# Fitting a nanobody to a helix, loop and strand on an RNA methyltransferase

This site on an RNA methyltransferase poses a problem of mixed chemistry. A helix runs through a loop into a strand, placing hydrophobic side chains among charged ones and polar backbone groups. A binder has to cover the nonpolar surface while replacing the hydrogen bonds to water that it takes from the rest.

Target sequence, possibly one domain of the protein: MAFDEGLATRIRDLLADRLDVAEKRMFGGLAFLVNGHLACGVRHDELMVRLPAEEHEAALGEAGAKPFDMTGRPMKGWVVIDAAALAEDDDLRRWVGRGVAFAGELPPK

Starting nanobody: QVQLVESGGGVVQPGRSLRLSCAASGFTSSIRDMGWYRQAPGKQRELVARITIKDGSTNYADSVKGRFTISRDNSKNTMYLQMNSLKPEDTAVYYCAAKTVLPSGEFSSHWGQGTQVTVSS

The predicted pose of the binder on its target:
Amino acid sequence: MAFDEGLATRIRDLLADRLDVAEKRMFGGLAFLVNGHLACGVRHDELMVRLPAEEHEAALGEAGAKPFDMTGRPMKGWVVIDAAALAEDDDLRRWVGRGVAFAGELPPK
Amino acid sequence: QVQLVESGGGVVQPGRSLRLSCAASGFTSSIRDMGWYRQAPGKQRELVARITIKDGSTNYADSVKGRFTISRDNSKNTMYLQMNSLKPEDTAVYYCAAKTVLPSGEFSSHWGQGTQVTVSS
């Protein structure tokens, strides 16, 4: 199980003003939960992001985005973002923000 | 392990005051931030007030600014929410929350069970 500590630190900085964030080791990496729901995560140097169903297919067409595959099957509602597409802080903020917004819309756990 | 226990909720008339308390116990030296969230029926849980442990800086939801005050007593590991000029719109379950940094550097969040505040005539 491995994840890029630098990427994790950048995500922690983006989420620093929230009290409803927790981290768990999941998916062979590090997951960030918001409001008790999975929002995003890091595996190696890639970001996994949870999105609403209506945004999912369009997101796969964005630069650096690809399906998230675990146990040999794509996980619906999740995308993986390449490290190159996360080099700028604004891009990381946008992707993390989308996952956080989705998780925040779910009933609290 | 951090445990949070709220107290001080109740039923009051509009314009009155309540003071909520949140006692923290366990591995409290790792707490970086504390605060209060509230959830009204059918609504999402929202941040009410936050206090940063290191420097005491505070932040408030616009709907409570000037009426609510968050404070902390380090010697008792207790956080307070003074709620003045209460309105029916403040009716909700109020949750104490804390964010900790684990030895690994990872964030962890901790929640109390909640205390009901009801403002009604």

Numbering is sequential along each chain and follows no antibody scheme. All structures and effects on binding are computed estimates, and none has been tested experimentally.

In the starting model, binder residues D33, Y37, R50, A97 and K99 surround target L19. The binder's CDR3 loop runs beside target V21 and E23, while its framework reaches target P108.

## Trial 1: T52I

The T52I variant is predicted to be about as able to bind the target as the starting design. Neither threonine nor isoleucine at this CDR2 position keeps a steady contact, so the added hydrophobic surface appears to go unused. The mutation is not kept.

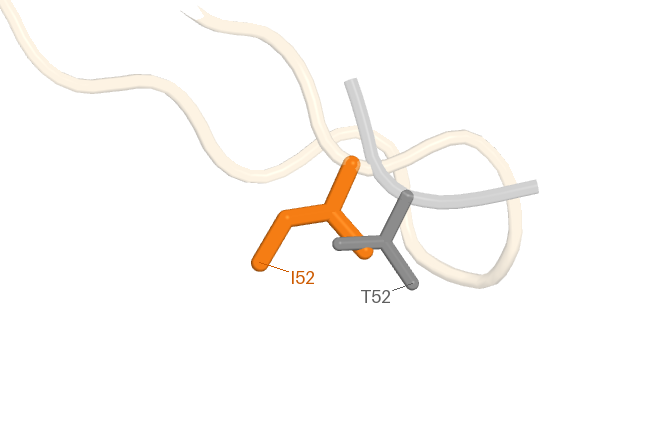
T52I, with no target residue near enough to draw; close-ups show the old side chain in gray, the new one in orange and target residues in blue. These views use one predicted model apiece and draw its polar contacts as dashes; only those that persist from model to model count as bonds in the text.

## Trial 2: T52I, F107L

With T52I and F107L, predicted binding stays roughly level. In CDR3, F107 lies against target R12, V21 and E23. Leucine loses the R12 contact but keeps the other two and the backbone-to-backbone hydrogen bond with E23, which may be why it is tolerated. Binder I52 again has no steady partner, and the starting design stands.

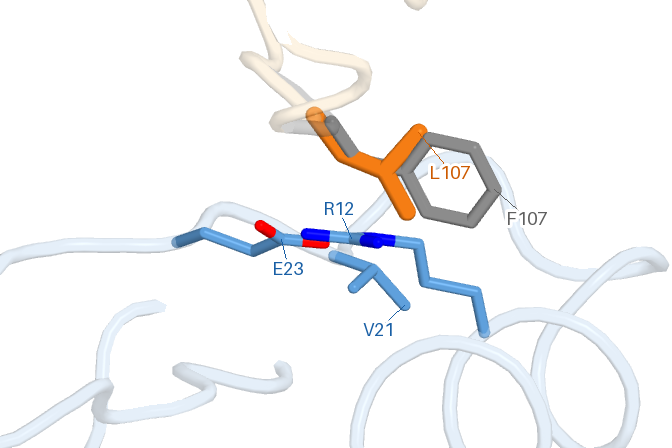
F107L with target R12, V21 and E23.

## Trial 3: K99R, G105N, S109N

The CDR3 mutations K99R, G105N and S109N loosen the binder's predicted hold. Beforehand, K99 hydrogen-bonds to the backbone of target A16 and R18 and rests against L19, while G105 grazes target R12 and S109 meets target D20. The variant cannot be placed reliably and is dropped. Arginine's broader tip may fit the target loop poorly, but its effect is not isolated.

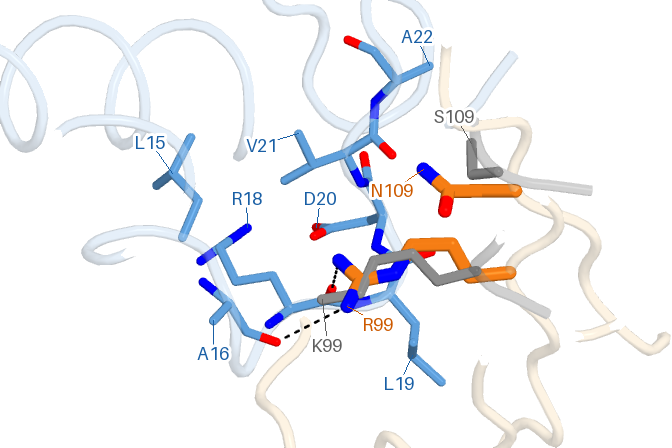
K99R and S109N with target A16, R18, L19, D20 and neighbors.

## Trial 4: K99N

The K99N variant is expected to be less able to bind, and it is set aside. It has no dependable bound structure. Asparagine is shorter than lysine and uncharged, so it plausibly cannot reproduce the bonds to the backbone of target A16 and R18.

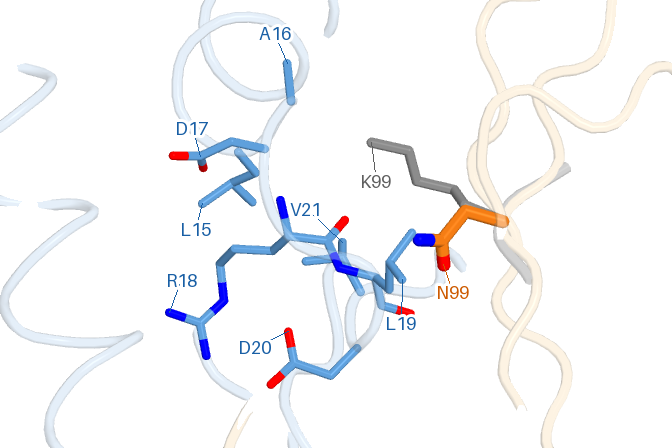
K99N laid onto the earlier design's pose, with target L15 through V21.

## Trial 5: K99R, F107P, S108A

Given K99R, F107P and S108A, predicted binding drops, and no clear binding mode emerges. Besides replacing the lysine that bonds to the target loop, the variant changes a CDR3 serine that skims target V21 and A22. Proline also lacks a backbone NH and could disrupt the pairing of binder position 107 with target E23. The effects cannot be separated, and none of the mutations is kept.

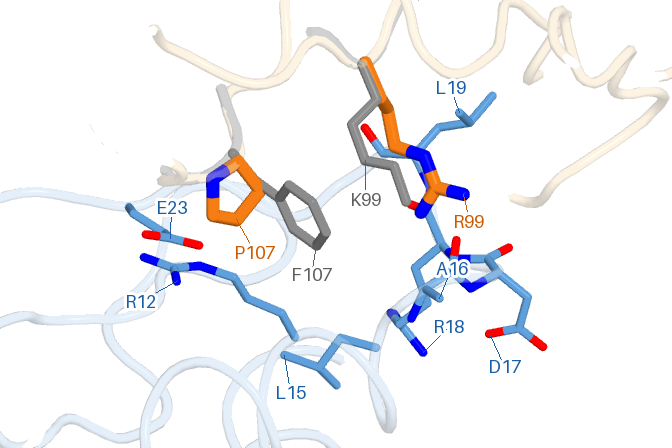
K99R and F107P laid onto the earlier design's pose, with target R12, L15 through L19, and E23.

## Trial 6: R50S, F107P

R50S and F107P leave the modeled hold looser than that of the starting design, which remains the best design so far. In CDR2, R50 contacts target D17 and L19 and hydrogen-bonds to the D17 backbone. Serine is probably too short for this, and proline may again disturb pairing with target E23, although the variant's placement is too uncertain to confirm either idea.

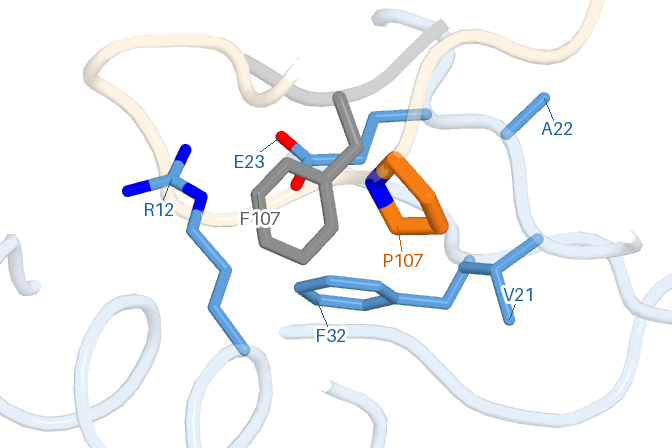
F107P laid onto the earlier design's pose, with target R12, V21, A22, E23 and F32.

## Trial 7: K99F, F107E

The variant with K99F and F107E is predicted to bind less well and is discarded. Phenylalanine cannot donate lysine's hydrogen bonds to the target loop, and glutamate brings negative charge to a position beside target V21 and the acidic E23. Either could account for the loss, but there is no reliable complex to inspect.

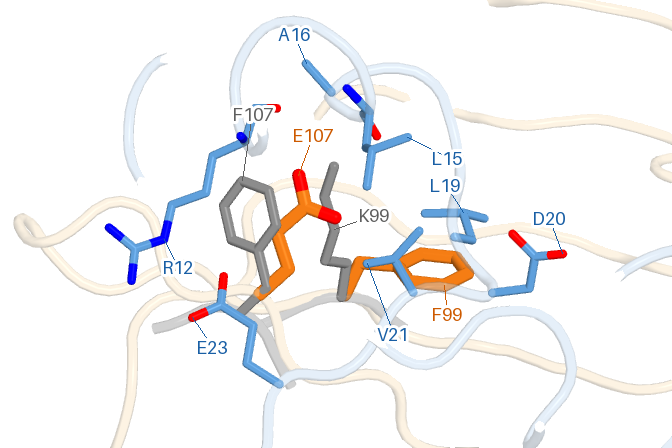
F107E and K99F laid onto the earlier design's pose, with target R12, A16, L19, V21, E23 and neighbors.

## Trial 8: V101T, F107L

With V101T and F107L, predicted binding rises, and both are carried forward. Binder L107 sits against target R12 and E23 and preserves the backbone pairing with E23, though it gives up phenylalanine's contact with V21. CDR3 position 101 has no steady target contact before or after. Since F107L was neutral alongside T52I, the more polar threonine may help indirectly, but the contacts do not explain the gain.

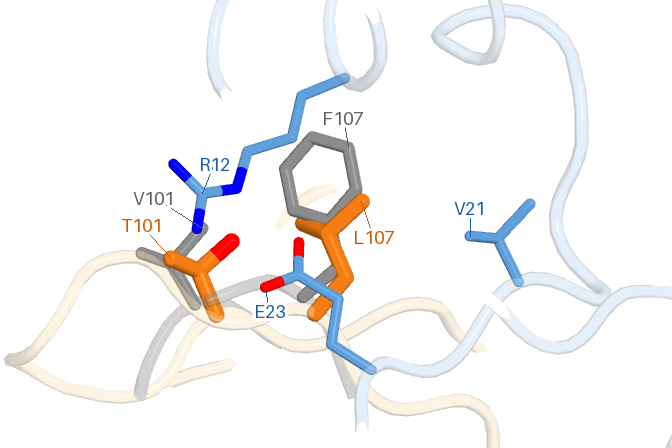
F107L and V101T with target R12, V21 and E23.

## Trial 9: D33V

D33V leaves the predicted hold far looser than in the best design so far and is not kept. In CDR1, D33 lies against target L19, for which valine might seem a better partner, yet the variant finds no convincing placement. One possibility is that the aspartate balances the positive charges of binder K99 and R50, which gather around the same leucine.

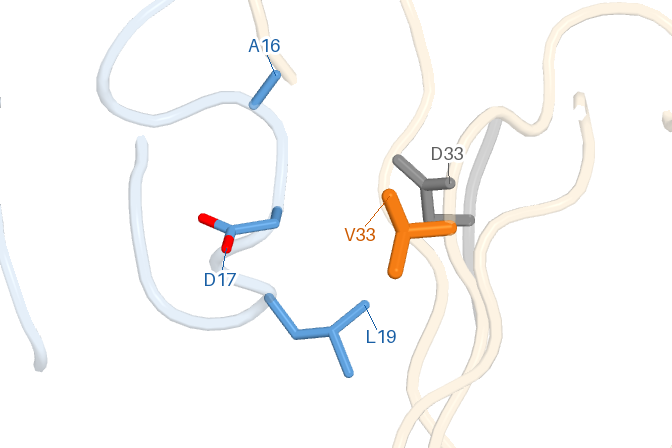
D33V with target A16, D17 and L19.

## Trial 10: D33V, T52I

The variant combining D33V and T52I is expected to be far less able to bind, and it too is dropped. The bound arrangement is again unresolved. Isoleucine, at a position that had no steady contact, evidently does not offset replacing the aspartate beside target L19.

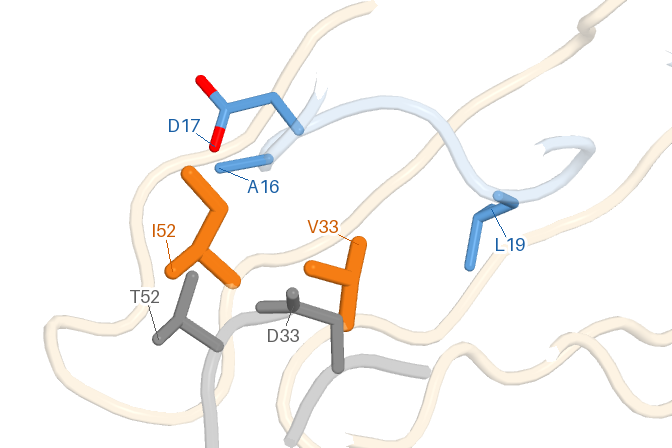
D33V and T52I with target A16, D17 and L19.

## Trial 11: D33V, K99N, E106G

Given D33V, K99N and E106G, predicted binding rises sharply, and this becomes the best design so far. Binder V33 and N99 both contact target L19. Where lysine bonded to the backbone of target A16 and R18, asparagine bonds to that of L19 and V21. In CDR3, glycine gives up glutamate's salt bridge with target R25 and only brushes R12 and E23, but it removes a negative charge from beside E23.

The surroundings also shift. Binder R32 gains a hydrogen bond to the target A16 backbone, and binder Q44 reaches target P108. Binder Y37 loses its bond to the target L19 backbone, and binder R50 its salt bridge with target D17.

D33V and K99N were each unfavorable alone, so their effects appear to depend on context. Removing both opposite charges may avoid leaving either unpaired, and glycine may let CDR3 settle differently. No single mutation can be credited.

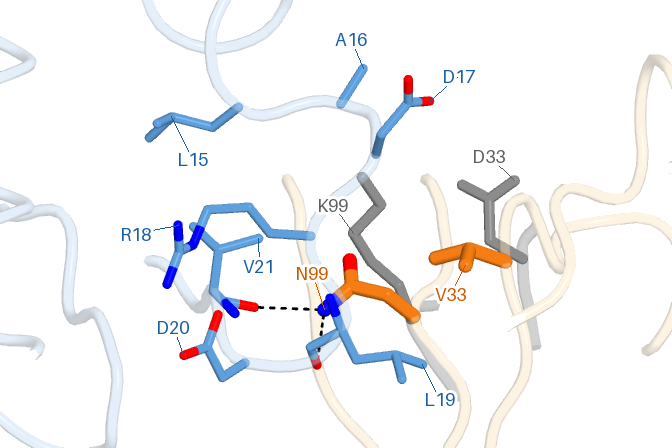
K99N and D33V with target L15 through V21.

## Trial 12: R50L, S109T

R50L and S109T greatly loosen the computed hold, and neither is kept. Leucine cannot make arginine's hydrogen bond to the target D17 backbone. Threonine adds a branch where serine lightly meets target L19, V21 and A22. A lost bond and crowding are both plausible, but the modeled complex is too uncertain to distinguish them.

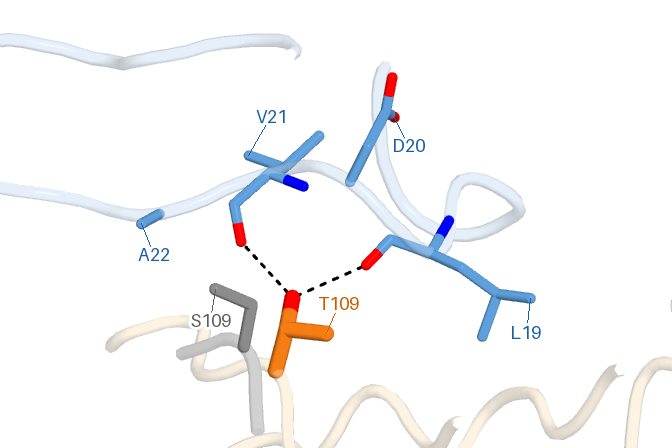
S109T with target L19, D20, V21 and A22.

## Trial 13: T52I

The T52I variant is now predicted to be better able to bind, and the mutation is carried forward. In this background, binder T52 just reaches target D17, and the larger isoleucine settles against it. The same mutation was neutral in trial 1, which suggests that the extra bulk pays only once the interface brings a partner within reach.

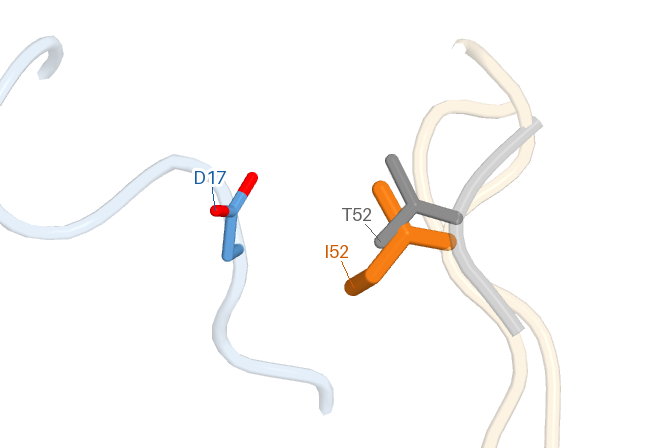
T52I with target D17.

## Trial 14: K54R, N99L, S109I

With K54R, N99L and S109I, predicted binding drops steeply, and the variant, which has no well-defined binding mode, is discarded. K54 in CDR2 had no steady contact to lose. Leucine is close to asparagine in size but cannot form its side-chain hydrogen bonds to the backbone of target L19 and V21, while isoleucine at binder position 109 may crowd the same stretch. These two mutations are the likelier causes, though neither is isolated.

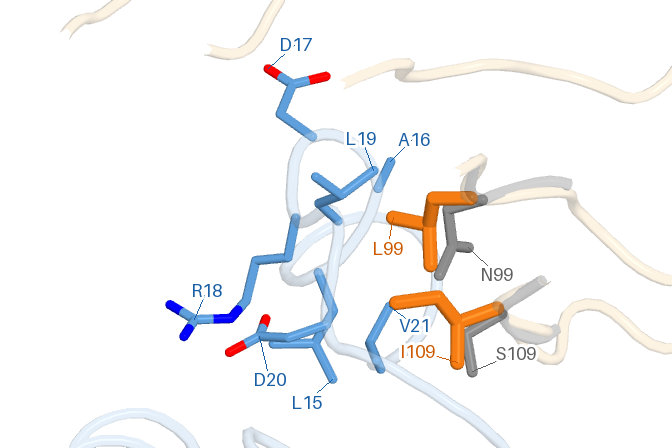
N99L and S109I laid onto the earlier design's pose, with target L15 through V21.

## Trial 15: G105D

G105D leaves the predicted hold far looser and is not kept. The backbone of binder G105 hydrogen-bonds to target R12. Aspartate loses that bond and, instead of pairing with the arginine, only grazes target E23. The loop may need a backbone shape that favors glycine, and the new negative charge may be unwelcome near E23.

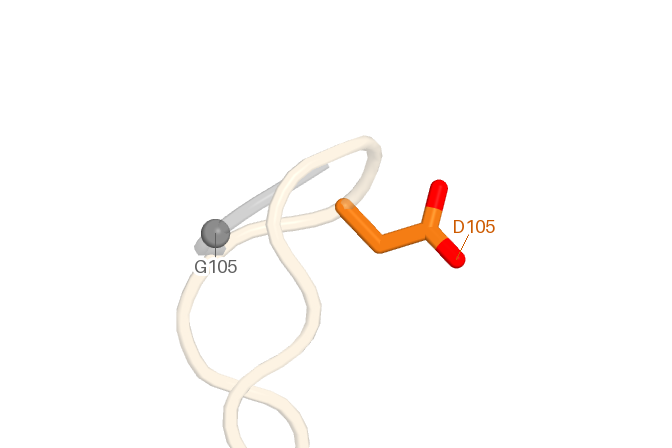
G105D with the old binder laid onto the new pose and no target residue near enough to draw.

## Trial 16: M34L, I52L, S108V

The variant with M34L, I52L and S108V is expected to be less able to bind and is set aside. Local contacts hardly change: binder position 34 in CDR1 still skims target L19, position 52 rests on target D17, and position 108 skims target V21. However, binder R50 loses its hydrogen bond to the D17 backbone. Small changes in shape may have displaced it, but the responsible mutation is unknown.

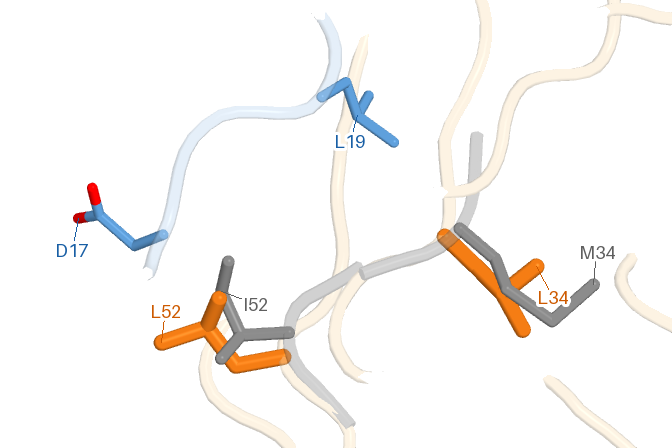
I52L and M34L with target D17 and L19.

## Trial 17: V33D, N99A, G106E

Given V33D, N99A and G106E, predicted binding falls sharply, and none is kept. Binder V33 lay against target D17 and L19, whereas aspartate only brushes A16 and L19. Alanine still meets target L19 but loses the bonds to the L19 and V21 backbone, and glutamate returns a like charge beside target E23.

Binder I52 also loses target D17, and binder Q44 loses target P108. New contacts from binder R50 to target D17, and from binder S109 to target D20 and the V21 backbone, apparently do not compensate.

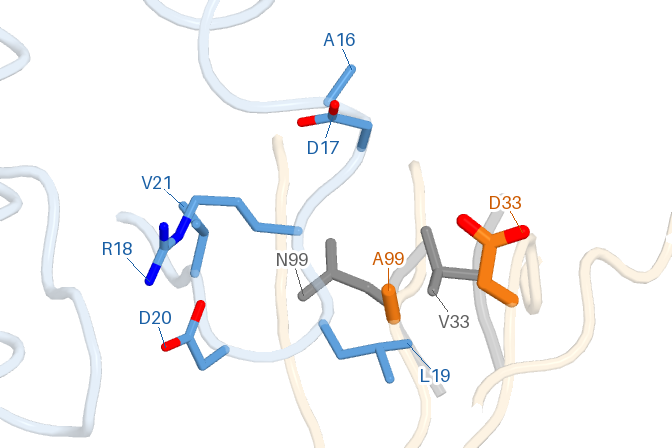
N99A and V33D with target A16 through V21.

## The final design and what the target favors

The best design overall comes from trial 13. It carries D33V, T52I, K99N, V101T, E106G and F107L, has a confidently modeled interface, and is predicted to bind far better than the starting nanobody.

Final sequence: QVQLVESGGGVVQPGRSLRLSCAASGFTSSIRVMGWYRQAPGKQRELVARIIIKDGSTNYADSVKGRFTISRDNSKNTMYLQMNSLKPEDTAVYYCAANTTLPSGGLSSHWGQGTQVTVSS

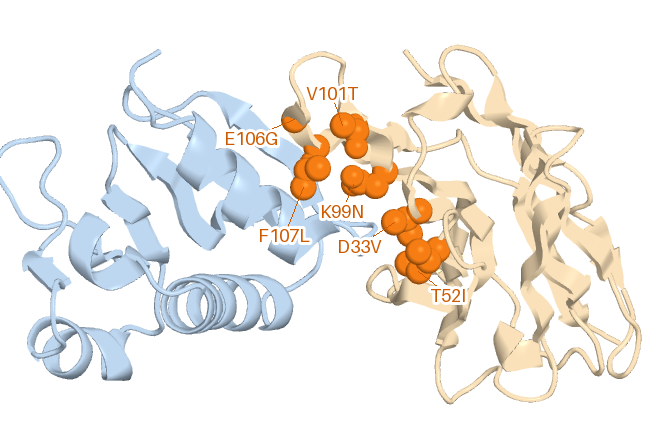
The whole final complex, with the target in pale blue, the binder in pale orange and side chains that differ from the start as orange spheres.

The predictions favor a binder that covers target L19 and hydrogen-bonds to the backbone around it. Binder V33 and Y37 supply the nonpolar cover, and a short amide at position 99 bonds to target L19 and V21. The long donors R32 and R50 on the binder reach the backbone of target A16 and D17, with binder I52 resting against D17. V33 and N99 are favored as a set with G106, and neither helps when introduced alone.

Along the helix and strand, the models favor a hydrophobic residue at binder position 107 that contacts target R12, L15 and V21 while its backbone pairs with E23. Glycines at 105 and 106 suit the adjoining binder loop. Framework residues Q44 and R45 add contacts with the target's tail, P107 through K109, although no trial varies them.

The predictions argue against aspartate at binder position 105 and against replacing only one of the starting D33 and K99 pair. Less directly, since the evidence comes from combined mutations, they disfavor acidic residues at binder positions 106 and 107, proline at 107, nonpolar side chains at 99, added bulk at 109 and loss of the arginine at 50.